Mutating a minibinder against NusB

The target is the transcription antitermination protein NusB.

Target sequence: MTQHEMRTIALQALYLANQSKTTDAEQVYERAKNALNLKSFPDYSKTLLEGILANKENLDSKLTSHLKKGWRLERLASIDRAILELGLYEMQNSKIIEPVAALNEALNLCDEFSSPKSKAFVNGVLANFVDRK

Starting binder sequence: SNEEILRSLEELQAAIRNGDITQEELDDAVVGFGNEAIKSKDPRRKRFKQDLFKAGSRGNLEEFLKVIAKTMGKVREAIAQ

Co-folded model of the target and the binder:
């Protein structure tokens, strides 16, 4: 199973968490495992989900500071919000991919799960977090 | 198979129309059908997944039913060939 596939599994679990407003990682990945018809939840998918849910308030605060005036995360489609949260988490916390690569992976998730408008929006928000040494 | 996919979509459509589905069950269905679409490299299944997640994200049941009906039509055409 590729890292991209494990990101899509984590994304879909996070979508469910955002829809139900739950932060209990174990409940979420057990539910997602059943909905995805998986024998087991992949280790990297667990790492992403646990990290995102444990840091959700901080991630959401950072994302909110880069939205247009009057916009809130709650007004975003749940799938787009999940992509932003996952992308930002990897950009700031991953030990296996660089921030620019994590941004590109988030854009790949938009191609798979969302729309060209959403992709441009996600790029505009997450680009603010790229570290330019 | 196309016949199994069509049956599953018909069951989902009926459950939505009858009010026999909870929000949690609907969200699980979005994930479940989206994952089945990933297993196929067919571009039409990619669009179905995108449409499902957007409709589910907006909580718009009418949009959701339109996505399902459109997909059922395409599956029926494929079976007829």
């Amino acid at each position: 199973m590729t890292q991209h596939e494990m990101r899509t599994i984590a994304l879909q679990a996070l979508y469910l968490a955002n829809q139900s407003k739950t932060t209990d990682a174990e409940q979420v990945y057990e539910r997602a495992k059943n909905a995805l018809n998986l024998k087991s939840f992949p280790d990297y998918s667990k790492t992403l989900l646990e990290g995102i849910l444990a840091n959700k308030e901080n991630l959401d605060s950072k994302l909110t500071s880069h939205l247009k005036k009057g916009w809130r995360l709650e007004r975003l489609a749940s799938i787009d919000r999940a992509i932003l949260e996952l992308g930002l988490y990897e950009m700031q916390n991953s030990k296996i991919i660089e921030p620019v690569a994590a941004l590109n992976e988030a854009l790949n998730l938009c191609d798979e799960f969302s729309s060209p408008k959403s992709k441009a929006f996600v790029n505009g928000v997450l680009a603010n977090f790229v570290d330019r040494k | 198979s196309n016949e199994e996919i069509l049956r599953s979509l018909e069951e989902l459509q009926a459950a939505i129309r009858n009010g026999d589905i909870t929000q949690e069950e609907l969200d699980d269905a979005v994930v479940g059908f989206g994952n089945e679409a990933i297993k196929s490299k067919d571009p039409r299944r990619k669009r179905f997944k995108q449409d499902l997640f957007k409709a589910g994200s907006r909580g718009n049941l009418e949009e959701f039913l339109k996505v399902i009906a459109k997909t059922m039509g395409k599956v029926r055409e494929a079976i007829a060939q």

All structures and binding effects here are computed predictions that only experiments could confirm.

The first step is Val30→Phe, in the binder's second helix, where valine rests against the target's Tyr15. Does the variant hold on as well as before? No, it is predicted to hold on far less well. Phe30 finds no stable contact, which suggests that the ring is too large for the space valine fills.

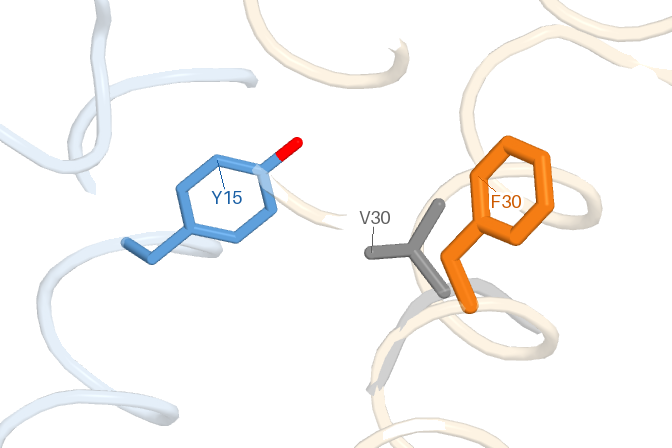
Val30→Phe beside target Tyr15, with the old side chain in gray, the new one in orange and the target in blue. Each close-up shows one of several predicted models, with close polar atoms joined by dashes; some don't hold up in repeat predictions, and the text doesn't count them.

In the binder's third helix, Gly56 hydrogen-bonds through its backbone to target Gln19. What is expected of Gly56→Ser? Binding is likely impaired. Serine keeps that bond and adds one to target Tyr15, and more form elsewhere, so the contacts do not explain the decline.

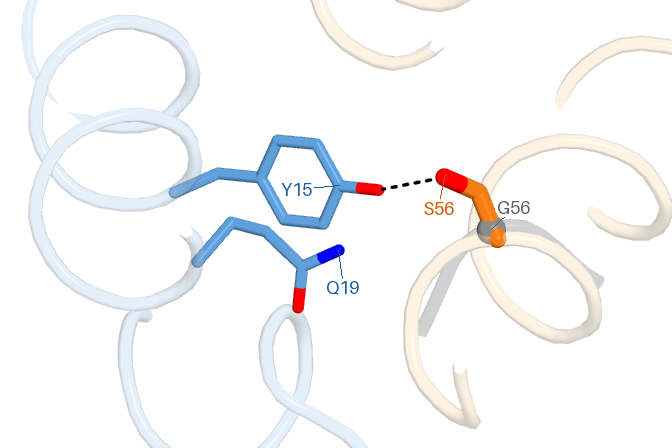
Gly56→Ser with target Tyr15 and Gln19.

Binder Asp27 lies against target Gln19 and hydrogen-bonds to it. If you tried Asp27→Val, what would you anticipate? The prediction is a decline. Valine touches target Tyr15, Leu16 and Gln19, but this extra packing apparently cannot replace a charged, hydrogen-bonding side chain.

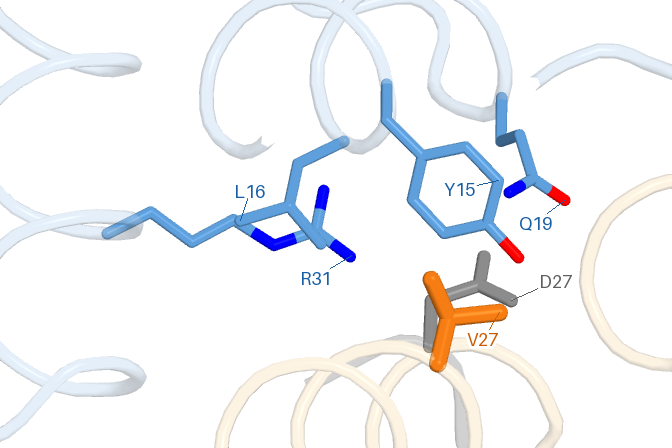
Asp27→Val with target Tyr15, Leu16, Gln19 and Arg31.

Binder Asp28 and Lys49 form salt bridges with target Arg31 and Glu112, respectively, while binder Phe53 sits among target Gln12, Tyr15, Ile79 and Phe113. Is Asp28→Tyr/Lys49→Val/Phe53→Leu good or bad for binding? Bad, as modelled. Tyr28 meets target Asn34 and Ala35, but both salt bridges disappear and Leu53 no longer reaches target Gln12. Any of these losses could contribute.

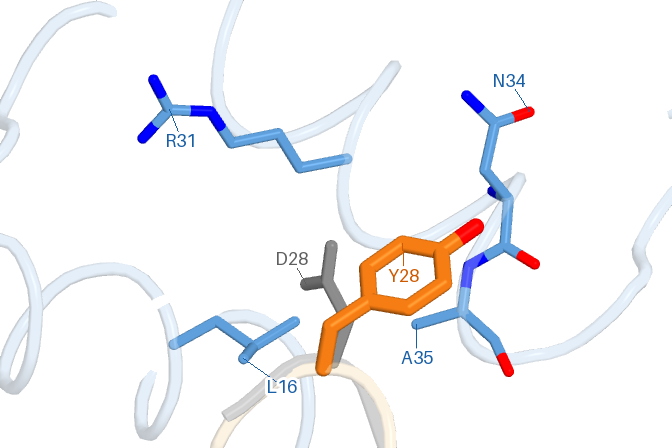
Asp28→Tyr with target Leu16, Arg31, Asn34 and Ala35.

Would Phe53→Ile, replacing only that well-surrounded ring, help or hurt? It is predicted to hurt. Isoleucine keeps target Ile79 and Phe113 but loses Gln12 and Tyr15. A small, branched side chain probably fits this surface less well than a flat ring.

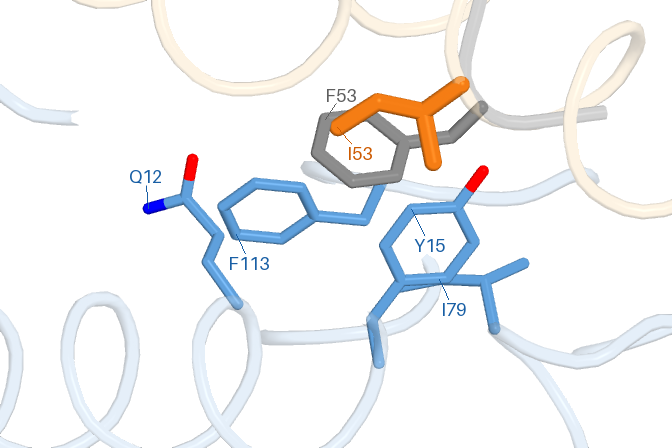
Phe53→Ile with target Gln12, Tyr15, Ile79 and Phe113.

Would Asp27→Gln, a polar replacement for the hydrogen-bond partner of target Gln19, disrupt binding? Yes, modelled binding weakens. Glutamine still touches Gln19 but bonds to target Arg31 instead. Like valine, it lacks aspartate's negative charge, which may matter near that arginine.

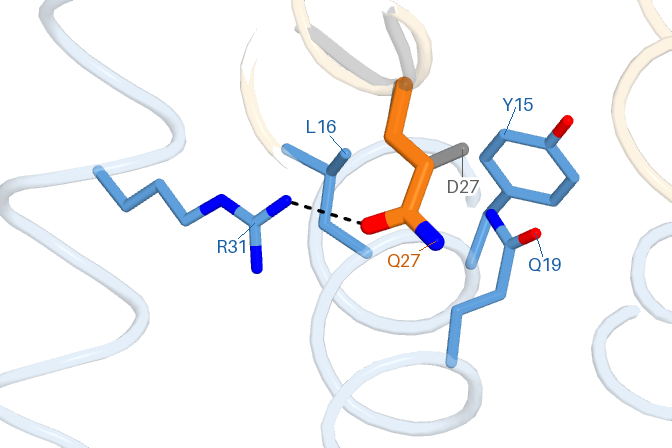
Asp27→Gln with target Tyr15, Leu16, Gln19 and Arg31.

Phe48, in the binder's third helix, has no lasting contact with NusB. Does the Phe48→Lys variant hold on as well as before? Yes, and it is predicted to hold on better, so it becomes the parent sequence. Lys48 makes no lasting contact either, but binder Arg58 gains a hydrogen bond to target Ser114. The benefit is presumably indirect, perhaps through charge or the way the helix settles.

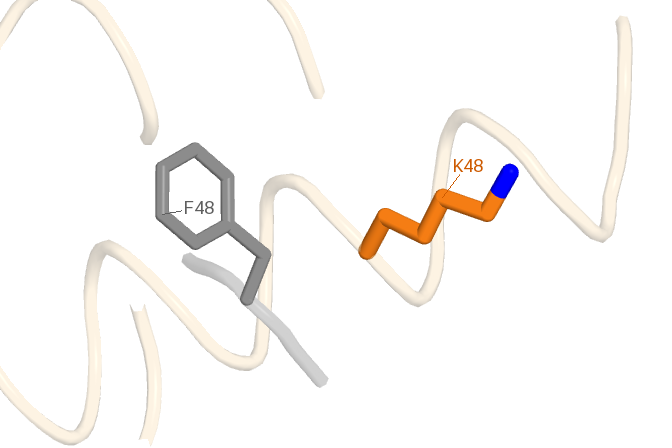
Phe48→Lys, with no target residue near enough to draw.

In this parent sequence, Val31 nestles among target Gln12, Tyr15, Leu16 and Leu36, Lys39 grazes target Leu36, and Ser57 lies against target Tyr15 and Ile79. What is the expected result of Val31→Ile/Lys39→Pro/Ser57→Asn? Binding is likely much impaired. Ile31 keeps its neighbors, but the binder shifts, Asn57 only brushes target Gln19, and binder Asn35 loses target Gln12 and Leu36. Proline may distort the second helix, though its effect cannot be separated from the others.

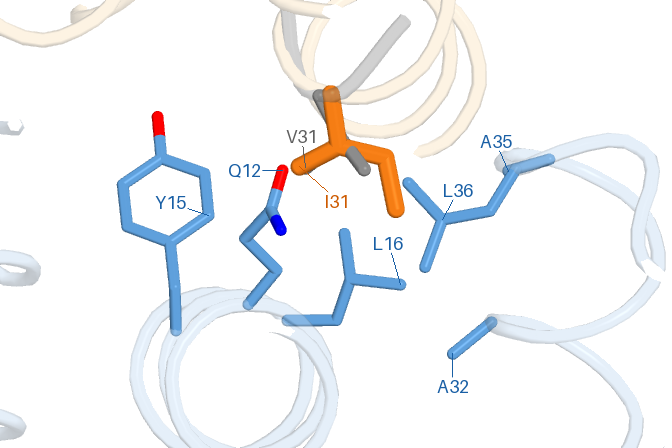
Val31→Ile with target Gln12, Tyr15, Leu16, Ala32, Ala35 and Leu36.

Binder Gly34 skims target Gln12 and Phe113, and binder Phe53 now leans on target Ile79 and Phe113. Its neighbor Lys54 hydrogen-bonds to the target backbone at Asp111 and Ser114. What would you anticipate from Gly34→Tyr/Phe53→Lys/Lys54→Gln? A steep predicted decline. The binder can no longer be placed reliably, so its contacts are unknown. Crowding at position 34 and a charge against a hydrophobic patch are both plausible causes.

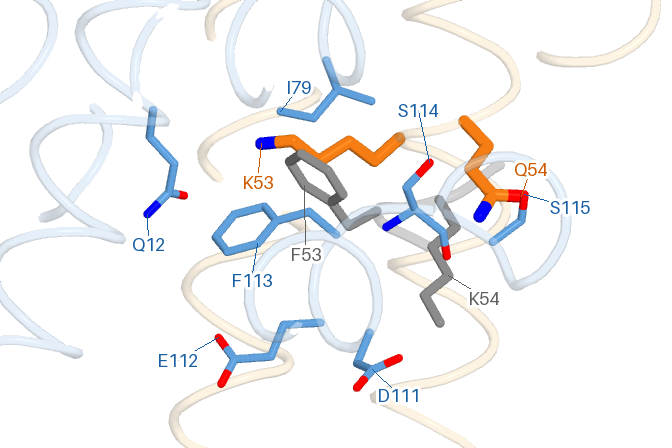
Lys54→Gln and Phe53→Lys with target residues including Ile79, Asp111, Phe113 and Ser114.

Besides making those backbone bonds, binder Lys54 lies along target Phe113 and Ser114. Is Lys54→Asn alone good or bad? Bad, according to the prediction. Asparagine loses the bonds and hardly reaches either residue, probably because it is too short.

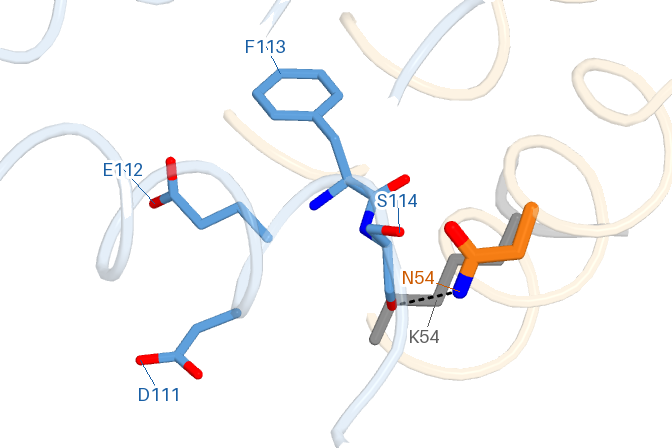
Lys54→Asn with target Asp111, Glu112, Phe113 and Ser114.

Binder Asp27 still hydrogen-bonds to target Gln19. Would Asp27→Asn help or hurt? It is predicted to hurt badly. Asparagine keeps both the bond and the packing, so the contacts offer no explanation. Its shape is nearly the same as aspartate's, which points to the loss it shares with valine and glutamine: the negative charge.

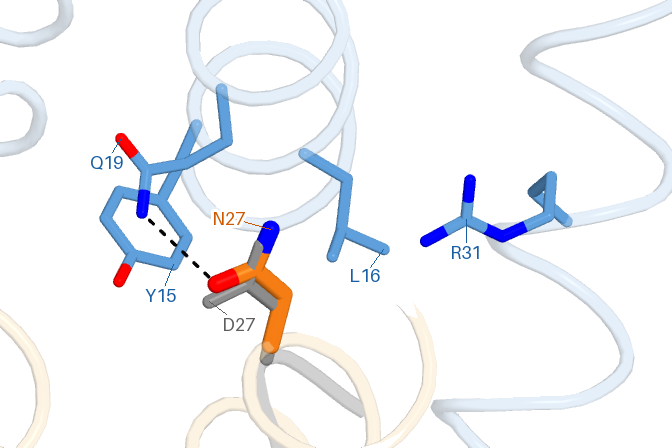
Asp27→Asn with target Tyr15, Leu16, Gln19 and Arg31.

Binder Arg58 makes a salt bridge with target Asp80 and a hydrogen bond with target Ser114. Would Arg58→Leu disrupt binding? Yes, computed binding is weaker. Leucine can form neither interaction and merely grazes target Ala77, suggesting that this spot calls for a long, positive side chain.

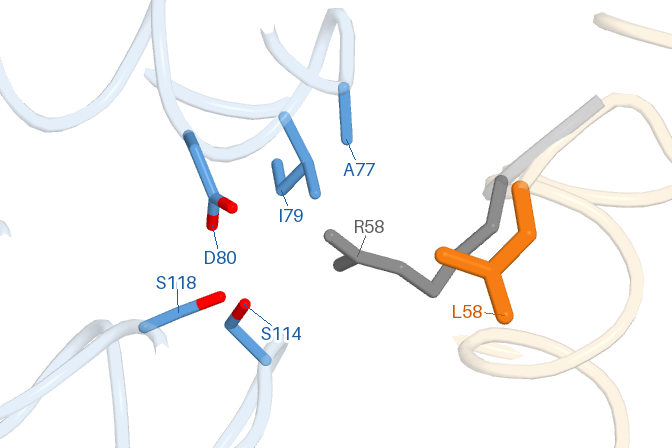
Arg58→Leu with target Ala77, Ile79, Asp80, Ser114 and Ser118.

Binder Glu24 rests against target Arg31 and hydrogen-bonds to it through its own backbone. Does Glu24→Asn hold on as well as the parent sequence? Yes, about as well in the prediction, and the mutation is not carried forward. Both contacts survive, probably because they depend little on the identity of the side chain.

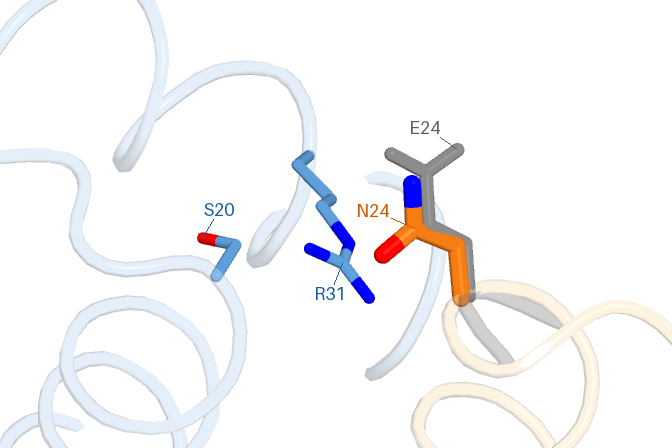
Glu24→Asn with target Ser20 and Arg31.

What should we expect from Phe53→Pro, which replaces the ring lying against target Ile79 and Phe113? Binding is likely severely impaired, and no reliable bound arrangement emerges. Proline removes the aromatic surface and lacks the backbone hydrogen that normally helps hold a helix together, so it may damage both packing and fold.

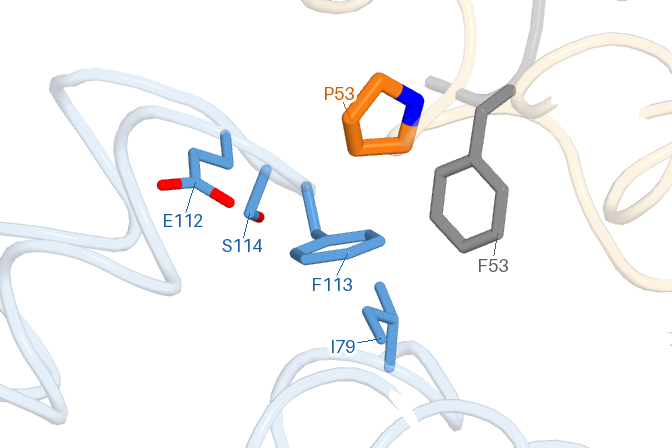
Phe53→Pro laid onto the parent sequence's pose, with target Ile79, Glu112, Phe113 and Ser114.

Binder Asn35 bonds through its backbone to target Gln12, and it also touches target Leu36 and bonds to that residue's backbone. Binder Ile38 meets target Thr8 and Phe113, while Lys74, in the binder's fourth helix, has no stable target contact. What would you anticipate from Asn35→Gln/Ile38→Val/Lys74→Glu? A predicted improvement, and this becomes the parent sequence. Gln35 trades the Leu36 bond for a side-chain bond to target Gln12, Val38 retains only Thr8, and binder Val31 picks up target Ala35. Glutamine's longer reach may help, but no single mutation can be credited.

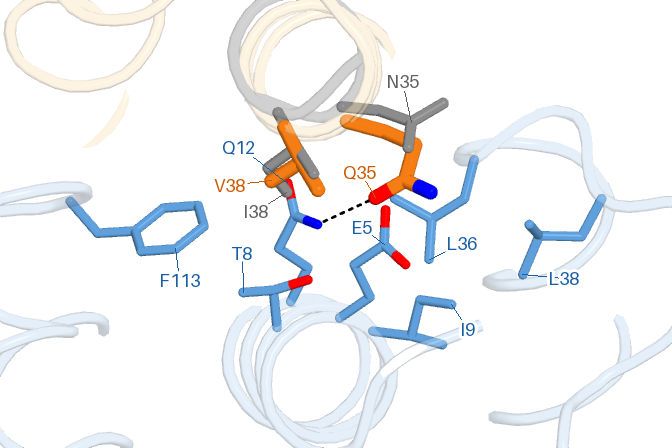
Asn35→Gln and Ile38→Val with target residues including Thr8, Gln12, Leu36 and Phe113.

Binder Phe53 still rests on target Ile79 and Phe113. Is Phe53→Leu by itself good or bad? Very bad, as modelled. Leucine touches both residues and target Tyr15, but the binder shifts. New hydrogen bonds form elsewhere, while binder Gln35 loses its backbone bond to target Gln12, Val38 leaves target Thr8, and Lys54 loses its bond to target Asp111. The ring may help seat the whole binder.

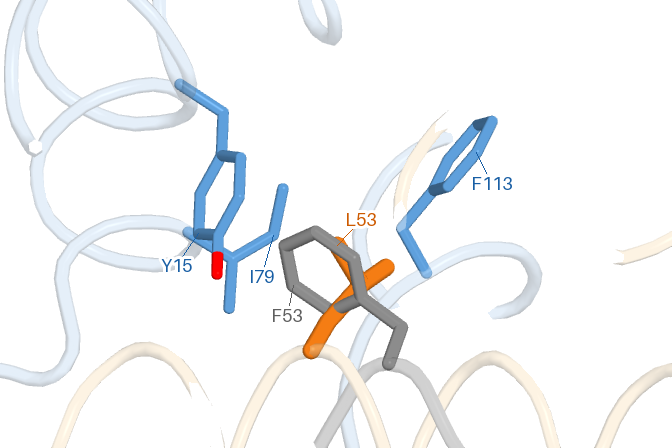
Phe53→Leu with the old binder laid onto the new pose, beside target Tyr15, Ile79 and Phe113.

The best design overall carries Asn35→Gln/Ile38→Val/Phe48→Lys/Lys74→Glu. It is predicted to bind far better than the starting binder, with a confidently modelled interface.

Final binder sequence: SNEEILRSLEELQAAIRNGDITQEELDDAVVGFGQEAVKSKDPRRKRKKQDLFKAGSRGNLEEFLKVIAKTMGEVREAIAQ

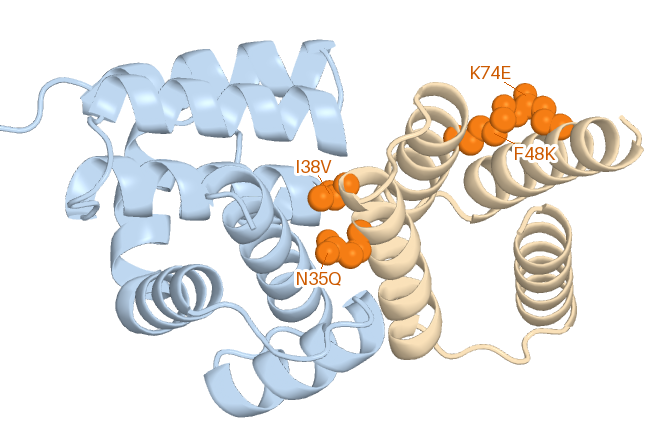
The final complex, with NusB in pale blue, the binder in pale orange and the side chains that differ from the start as orange spheres.

The predictions favor a binder that meets NusB with its second and third helices. On the second, they favor aspartate at 27 beside target Gln19, apparently for its charge, and compact valine over phenylalanine at 30. The best design also keeps Asp28 paired with target Arg31 and Val31 against target Tyr15, Leu16 and Leu36, though neither was changed alone. Gln35 and Val38 are favored as a set with Glu74, while position 24 accepts glutamate or asparagine.

On the third helix, the predictions favor glycine at 56, aromatic Phe53 against target Ile79 and Phe113, and long, positive side chains at 54 and 58 that reach the target's Asp111 backbone, Ser114 and Asp80. Away from the interface, they prefer lysine to phenylalanine at 48. They argue against prolines in these helices and against assuming that similar residues are interchangeable: Asp27→Asn and Phe53→Leu both keep their local contacts, yet both sharply weaken predicted binding.